# Antibody substitutions at the surface of an Actinomycetota nucleotidyltransferase

The target is a nucleotidyltransferase family protein from Actinomycetota.

Target sequence: MALRLVVDREEIARVCRSRGVKHMRVFGSATGDRFDASRSDVDLLVEFEPGVVDLFDAYFGLKEDLELLFGRQVDLVMADAVRNPYFRAGALATAEELYAA

Starting antibody Fv, numbered sequentially along each chain: VH: EVKLEESGGGLVQAGGSMKLSCVASGFDFSKKAMNWVRQSPEKGLEWVAEIQSKRQNYATHYAESVKGRFSISRDDSRSTVYLQMNNLRAEDTGIYYCTRNRFGSPGGFDYWGQGTSVTVSS VL: DIVLTQSPASLAVSPGQRATISCRPSESIIKEIFDMLNWFQQKPGQPPKLLIYAANYLASGVPARFTGSGSGTDFSLNIHPMEEDDIAMYFCQQDLNFPYTFGGGTKLEIK

The two are predicted to dock like this:
């Protein structure tokens, strides 16, 4: 595991369950040697359950809850909406699972 | 039963000062960003200031027209947001509404107070 | 600042017919997959009431005859069927960037 950020997996799971997250991975700088623990954003790939009624609330609620847990800004990328093949390949290459329903 | 109640408006002379208050109930105030929005016949609806939640370190943001003159603050223990208005101008005249974001950031202003009237005479 | 241009300034619609109000931001207001445009209704002597958030999500307690659509720099609020209770001012608003900005408003009347 290359994750450099200290995380509370039980709290992440609780937040993800409450927001209807199906799958969530961390990628990018948080998984690499160049992670700046003082200022780097946390990049997350997220997939929501198909039954989520209000995706806007789920997305922004999740972002706020995770920003509290991580103590820093979180960038949520919707995994099933990624179309850029270079971004997709780069993200998947570094991605590490944080939660799966 | 979310409720927002503004107070503190009235008539004030140009160059003067006034402090508005808005008492909130029916939700966890400490988790919501709070805003002031004003309305006048000349300018319509105009966002004035936001103070973000404790989670976002109470960060503040202001419309350019009020920077340096207005100060937004909050007291989470009293579920109250304030707007200190200094060096008031005629163009500050309007109805001042207290409103909240649905989250600690964007998501629409889902509840509004009834507003408090501010009239700046010259 | 993101300028929101509403049209028309005034609109009269017969009961049961369709009212359409346009809002055009000066630049794209997309954050991730969401268009950060809200719609408000305001009746005389009342504060604004949230109708639609993120372009097309219906706020709690708002009748389904209100619908929002559009993307990027071209948005619409649609009211169908038009009812007398819908006589009001309507405003769009963006919350992508500070300063948050409002459209100039559209007055909706019964024809």
């Amino acid at each position: 595991m290359a994750l450099r950020l200290v995380v509370d997996r039980e709290e992440i799971a609780r937040v993800c369950r409450s927001r209807g997250v199906k799958h969530m991975r961390v990628f990018g700088s948080a998984t690499g040697d160049r992670f700046d623990a003082s200022r780097s954003d946390v990049d997350l790939l997220v997939e929501f359950e198909p039954g989520v009624v209000d995706l806007f609330d789920a997305y922004f609620g999740l972002k706020e809850d995770l920003e509290l847990l991580f103590g820093r800004q979180v960038d949520l990328v919707m995994a099933d909406a990624v179309r850029n093949p270079y971004f997709r390949a780069g993200a998947l290459a570094t991605a590490e699972e944080l939660y799966a329903a | 039963e979310v409720k927002l109640e503004e107070s503190g408006g009235g008539l004030v002379q140009a160059g003067g000062s006034m402090k508005l208050s808005c008492v909130a109930s029916g939700f966890d105030f400490s988790k919501k960003a709070m805003n002031w929005v004003r309305q006048s016949p000349e300018k319509g609806l105009e966002w004035v200031a936001e103070i973000q939640s404790k989670r976002q370190n109470y960060a503040t943001h202001y419309a350019e027209s009020v920077k340096g003159r207005f100060s937004i603050s909050r007291d989470d223990s009293r579920s109250t947001v304030y707007l200190q208005m200094n060096n008031l101008r005629a163009e500050d005249t309007g109805i001042y509404y207290c409103t909240r974001n649905r989250f600690g950031s964007p998501g629409g202003f889902d509840y509004w107070g009834q507003g408090t009237s501010v009239t700046v005479s010259s | 600042d993101i300028v929101l241009t509403q049209s028309p300034a005034s609109l009269a619609v017969s009961p049961g017919q369709r009212a359409t109000i346009s809002c055009r931001p000066s630049e794209s207001i997309i954050k991730e997959i969401f268009d950060m445009l809200n719609w408000f209704q305001q009746k005389p002597g009342q504060p604004p009431k949230l109708l639609i958030y993120a372009a097309n999500y219906l706020a709690s307690g708002v009748p389904a005859r209100f619908t929002g659509s559009g993307s990027g720099t071209d948005f619409s609020l649609n009211i169908h069927p038009m009812e007398e209770d819908d006589i009001a001012m309507y405003f769009c608003q963006q919350d992508l960037n500070f300063p948050y900005t409002f459209g100039g408003g559209t007055k909706l009347e019964i024809k």

Every structure and binding outcome here is a computed prediction, and none has been measured.

## The VL loops and framework

Q: The starting design is the reference until a mutant improves on it. Its VL Glu32 rests against target Tyr59. What does VL E32F do?

A: It is predicted to weaken binding and is not kept. Phe32 still meets Tyr59, so a large ring may suit this spot less than an acidic side chain.

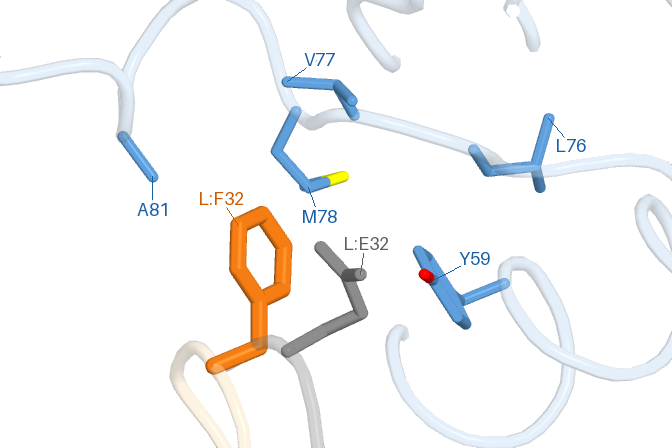
VL E32F near target Tyr59 and Met78, with the old side chain gray, the new one orange and target residues blue. Here and below, any dashes link polar atoms that lie close in one sampled model; the text goes by what most predictions agree on, which may be fewer bonds.

Q: VL Tyr53, in the framework, hydrogen-bonds to target Asp54 and lies against Asp54 and Phe56. How does VL Y53S fare?

A: The predicted effect is neutral, and the reference stands. Ser53 keeps only the Phe56 contact, while VH Lys32 gains a salt bridge to target Glu64. The Asp54 bond may be dispensable, or the new bridge may offset its loss.

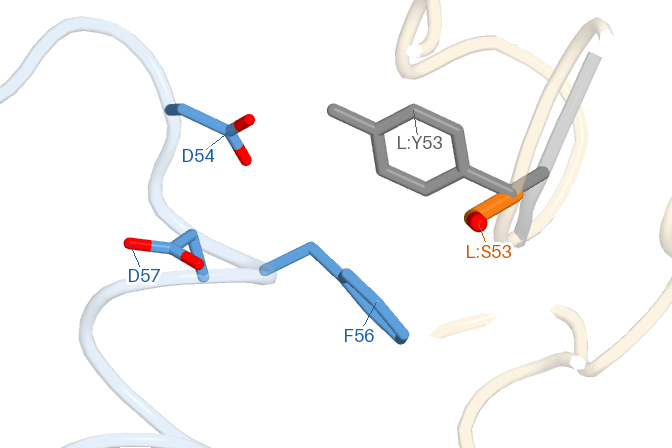
VL Y53S beside target Asp54, Phe56 and Asp57.

Q: What if VL E32H and VL Y53F together replace the glutamate by target Tyr59 and the tyrosine bonded to target Asp54?

A: This mutant is expected to be a weaker binder and is dropped. Its complex cannot be placed reliably, so contacts offer no explanation.

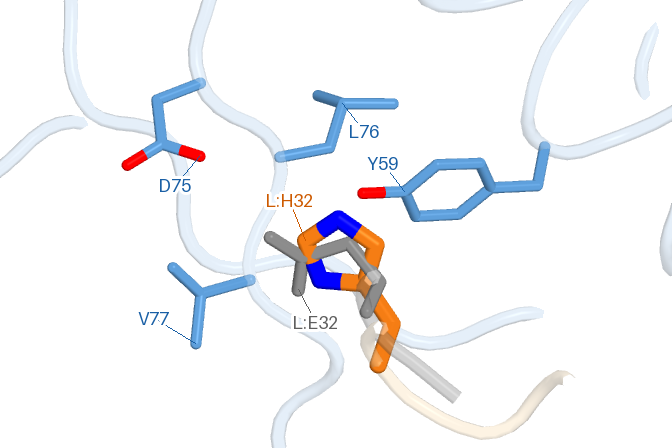
VL E32H near target Tyr59, Leu76 and Val77.

## CDR-H3 and the aromatic patch

Q: VL Phe34 in CDR-L1 sits against target Leu55, Phe56, Tyr59 and Phe60, while VH Gly107 in CDR-H3 only grazes Phe56. What comes of VH G107S with VL F34L?

A: The pair is predicted to diminish binding and is set aside. Ser107 reaches Phe56, but Leu34 loses Phe60 and VH Phe103 loses Phe56. New contacts elsewhere, including hydrogen bonds from VH Gln56 to target Glu67 and Gln73, apparently do not compensate. Leucine may cover the patch less well than a ring, though Ser107 could also contribute.

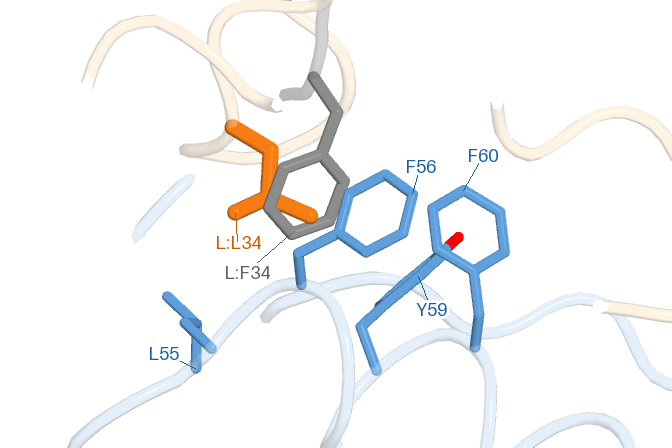
VL F34L among target Leu55, Phe56, Tyr59 and Phe60.

Q: VH Arg102 forms a salt bridge with target Asp57, and VH Phe103 spans target Phe56, Asp57, Phe60, Gly61 and Glu64. What about VH R102K with VH F103I?

A: Together they are predicted to be neutral, so neither is adopted. Lys102 preserves the bridge and adds contact with Phe56, while Ile103 touches just Phe60 and Glu64. Keeping both the charge and the hydrophobic character may be why little changes.

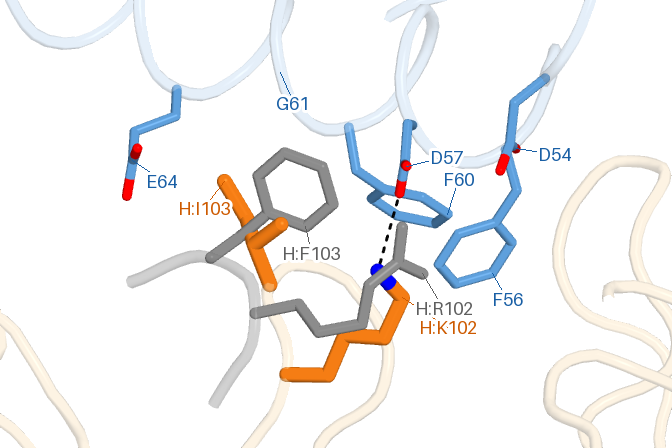
VH R102K and F103I near target Phe56, Asp57, Phe60 and Glu64.

Q: VL Ala54 in CDR-L2 lies against target Phe56. What happens with VL A54F?

A: It is predicted to be strongly deleterious and is discarded. No dependable binding arrangement emerges. A plausible cause is that alanine already fills the available space, leaving no room for a ring.

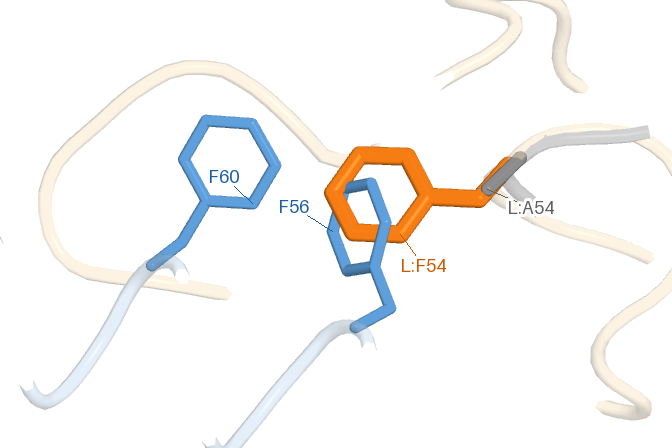
VL A54F, laid onto the earlier design's pose, beside target Phe56 and Phe60.

Q: The backbone of VH Gly104 hydrogen-bonds to target Glu64, and VL Phe34 covers the aromatic patch. How do VH G104R and VL F34Y fare together?

A: The predicted effect is strongly negative, and the reference stays. The modelled complex is too uncertain to show contacts. Arginine could crowd the loop, or the tyrosine hydroxyl could be buried without a partner, but these remain guesses.

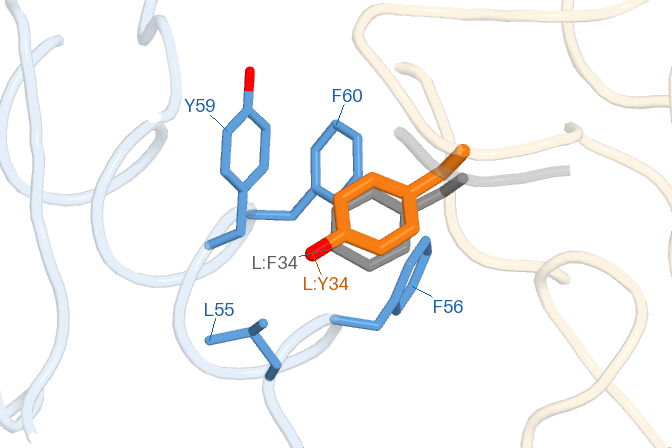
VL F34Y with target Leu55, Phe56, Tyr59 and Phe60.

Q: VH G104T changes the same glycine by target Glu64, and VL Y57S replaces a CDR-L2 tyrosine touching target Asp54 and Phe56. What follows?

A: Predicted binding is about the same, and neither is kept. Thr104 retains the backbone bond and adds a side-chain hydrogen bond to Glu64, whereas Ser57 only brushes Asp54. A gain and a loss may cancel, or both may be minor.

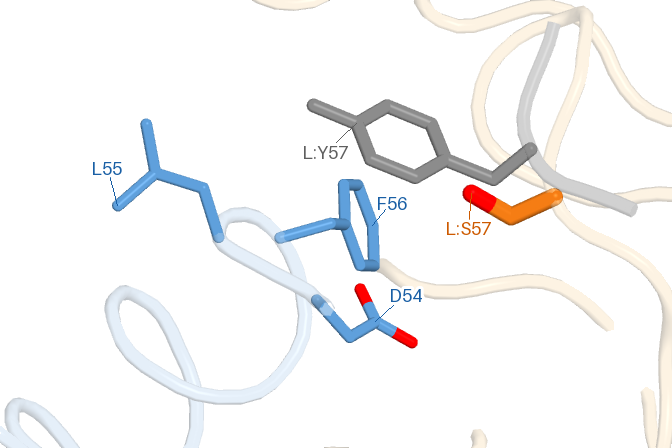
VL Y57S beside target Asp54, Leu55 and Phe56.

Q: VH Pro106 touches target Phe60, and VL Glu32 touches target Tyr59. What is the effect of VH P106Y with VL E32D?

A: The pair is predicted to boost binding, and this mutant becomes the reference. Tyr106 stays against Phe60, while Asp32 hydrogen-bonds to Tyr59 and the backbone of target Met78. VH Phe103 loses contact with target Phe56 and Glu64. The shorter acid seems better placed for polar bonding, although the tyrosine may share the credit.

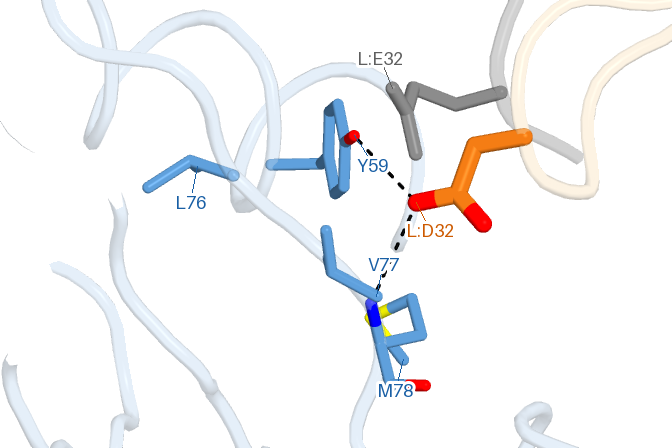
VL E32D near target Tyr59, Val77 and Met78.

## Around target Phe56 and Asp57

Q: VH Phe103 now mainly touches target Asp57, while VL Tyr53 bonds to target Asp54 and meets Phe56. How does VH F103W with VL Y53T compare?

A: A weaker binder is expected, so the reference holds. Trp103 spreads over Phe56, Asp57, Phe60, Gly61 and Glu64 and hydrogen-bonds to Asp57, but Thr53 loses the Asp54 bond and scarcely reaches Phe56. Broader contact evidently need not improve the prediction, and either substitution could be responsible.

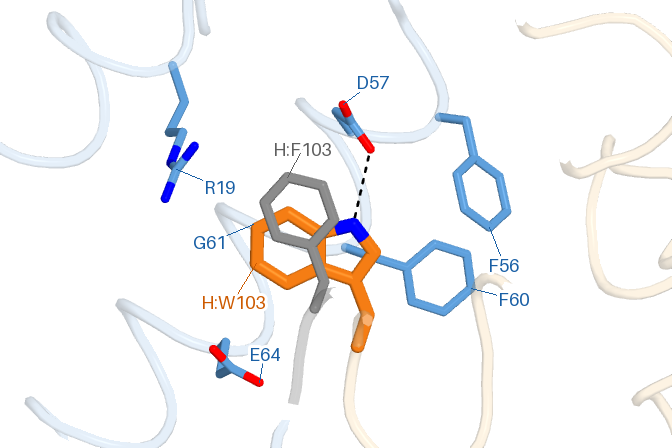
VH F103W near target Phe56, Asp57, Phe60 and Glu64.

Q: VH Gly107 skims target Phe56, and VL Ala54 rests against it. What do VH G107A and VL A54I do?

A: They are predicted to weaken binding sharply and are not retained. Both new side chains contact Phe56, as does VH Phe103, and VH Arg55 gains a salt bridge to target Glu64. These gains do not explain the result. Crowding around Phe56 is a reasonable inference, consistent with VL A54F.

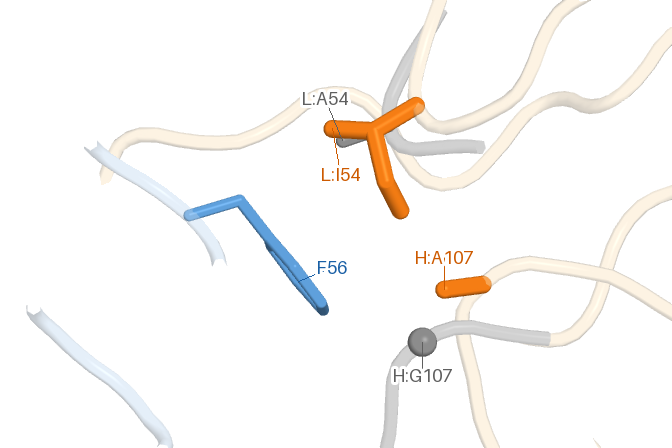
VL A54I and VH G107A beside target Phe56.

Q: What if VH R102E reverses the charge paired with target Asp57, while VL Y53N replaces the tyrosine bonded to target Asp54?

A: The combination is predicted to be neutral and is not carried forward. Glu102 puts like charges close together, Asn53 keeps only the Phe56 contact, and nearby packing shifts. The contacts do not explain this tolerance, but it suggests that neither original polar interaction is essential.

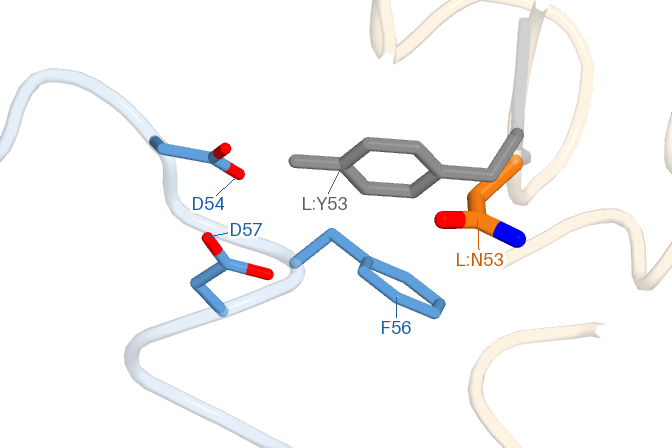
VL Y53N near target Asp54, Phe56 and Asp57.

Q: With VH Phe103 still against target Asp57, what does VH F103I do alone?

A: It is predicted to strengthen binding, making this mutant the new reference. Ile103 contacts target Asp57, Phe60 and Glu64. A compact branched side chain may fit better than a ring now that VH Tyr106 is nearby. The earlier neutral mutant with Ile103 had a different background and also carried VH R102K.

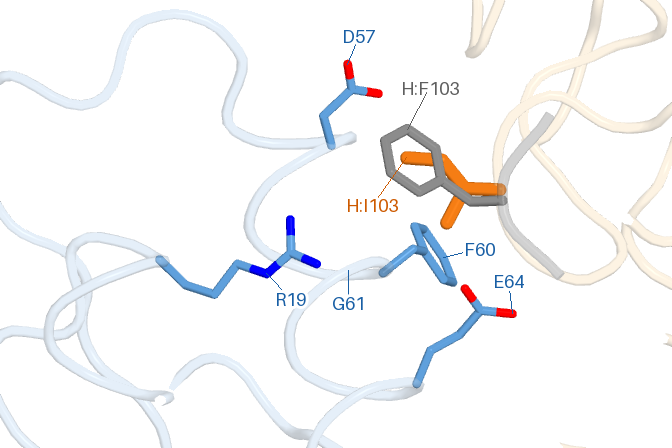
VH F103I near target Asp57, Phe60 and Glu64.

## CDR-L1 and its neighbors

Q: VH Arg102 pairs with target Asp57, and VL Phe34 touches target Leu55, Phe56, Tyr59 and Phe60. What comes of VH R102K with VL F34I?

A: The predicted effect is strongly negative, and both are left behind. Lys102 loses the bridge, Ile34 loses Leu55 and Phe60, and the bond from VH Gly104 to target Glu64 disappears, despite new contacts elsewhere. Since other mutants tolerate changes at VH 102, losing the ring is the likelier cause.

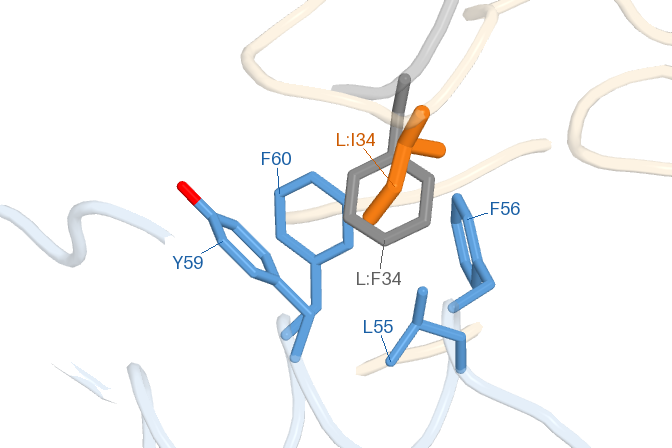
VL F34I among target Leu55, Phe56, Tyr59 and Phe60.

Q: VL Asp32 bonds to target Tyr59 and the Met78 backbone and touches Val77, while VH Gly104 bonds to target Glu64. How does VH G104N with VL D32Y fare?

A: This mutant is expected to be a much weaker binder and is dropped. Tyr32 lies against target Tyr59 and Phe60 without the aspartate's hydrogen bonds, and Asn104 hardly reaches Glu64. Losing polar anchors on both chains probably outweighs the new aromatic contact.

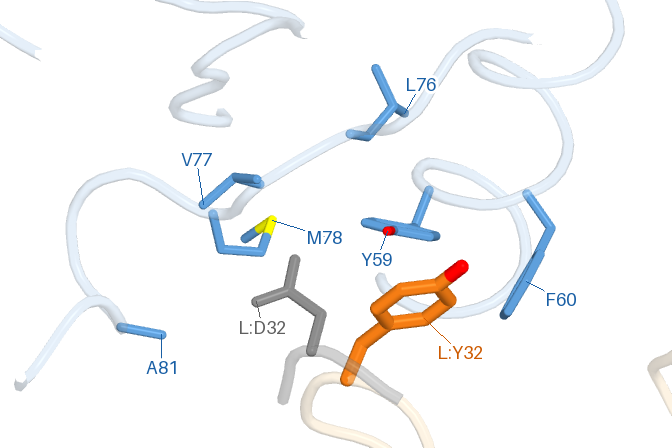
VL D32Y near target Tyr59, Phe60 and Met78.

Q: VL D32E lengthens the acid bonded to target Tyr59 and Met78, and VL Y53T replaces the tyrosine at target Asp54 and Phe56. What happens?

A: The pair is predicted to diminish binding greatly, leaving the reference unchanged. Glu32 touches Tyr59 but makes neither hydrogen bond, and Thr53 has no consistent target contact. At target Glu64, VH Gly104 loses its bond while VH Arg55 gains a salt bridge. Length seems to matter at VL 32 even when charge is preserved, though Thr53 may share the blame.

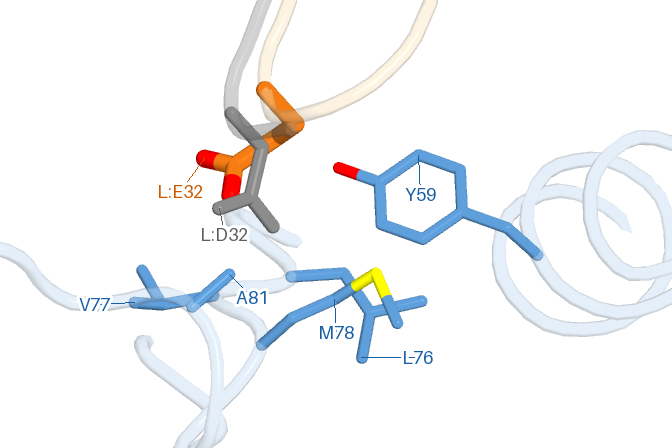
VL D32E near target Tyr59, Val77 and Met78.

## CDR-H2 and the target's glutamates

Q: VH Arg55 hydrogen-bonds to the backbone of target Glu64 and touches Leu68, while VH Gln56 hydrogen-bonds to target Glu67. What do VH R55Q and VH Q56K do?

A: They are predicted to be beneficial, and the mutant becomes the reference. Gln55 preserves the arginine's contacts, and Lys56 forms salt bridges with Glu64 and Glu67, although VH Gly104 loses its Glu64 bond. Moving the positive charge along the loop probably aligns it better with the acids, but neither substitution is tested alone.

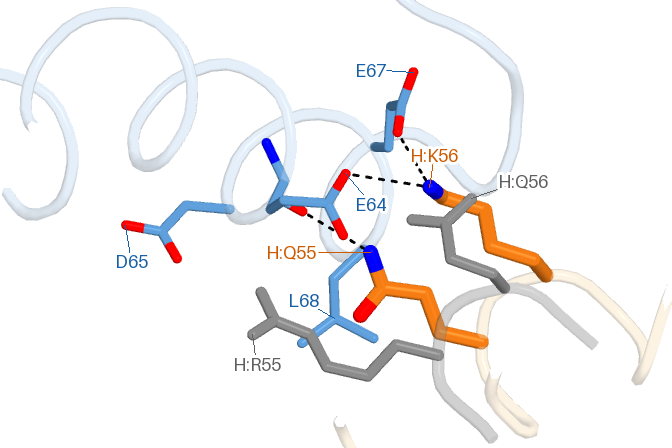
VH R55Q and Q56K near target Glu64, Glu67 and Leu68.

## What the target asks of a binder

This last mutant is the best overall, combining VH R55Q, Q56K, F103I and P106Y with VL E32D. It is predicted to bind far more strongly than the starting design, with a confidently modelled interface.

Final sequence: VH: EVKLEESGGGLVQAGGSMKLSCVASGFDFSKKAMNWVRQSPEKGLEWVAEIQSKQKNYATHYAESVKGRFSISRDDSRSTVYLQMNNLRAEDTGIYYCTRNRIGSYGGFDYWGQGTSVTVSS VL: DIVLTQSPASLAVSPGQRATISCRPSESIIKDIFDMLNWFQQKPGQPPKLLIYAANYLASGVPARFTGSGSGTDFSLNIHPMEEDDIAMYFCQQDLNFPYTFGGGTKLEIK

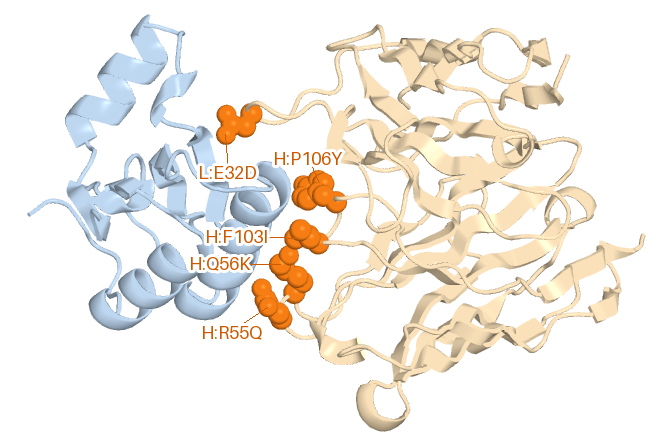
The final complex, with the target pale blue, the binder pale orange and side chains that differ from the start as orange spheres.

The predictions favor close hydrophobic cover of target Leu55, Phe56, Tyr59 and Phe60. VL Phe34 spans that patch, supported by VL Met36 and a small VL Ala54. VH Tyr106 and a compact VH Ile103 meet Phe60, and the isoleucine is the only gain isolated by a single substitution.

Around that core, they favor well-placed polar groups: a short acid at VL 32 for target Tyr59 and the Met78 backbone, and lysine at VH 56 for target Glu64 and Glu67, with glutamine beside it at VH 55. VH Arg102 and VL Tyr53 engage target Asp57 and Asp54 but appear more replaceable.

The predictions argue against bulk at VL 54 and rings or a longer acid at VL 32. More tentatively, since the evidence comes from paired substitutions, they also disfavor replacing VL Phe34, enlarging VH Gly107 or putting threonine at VL 53.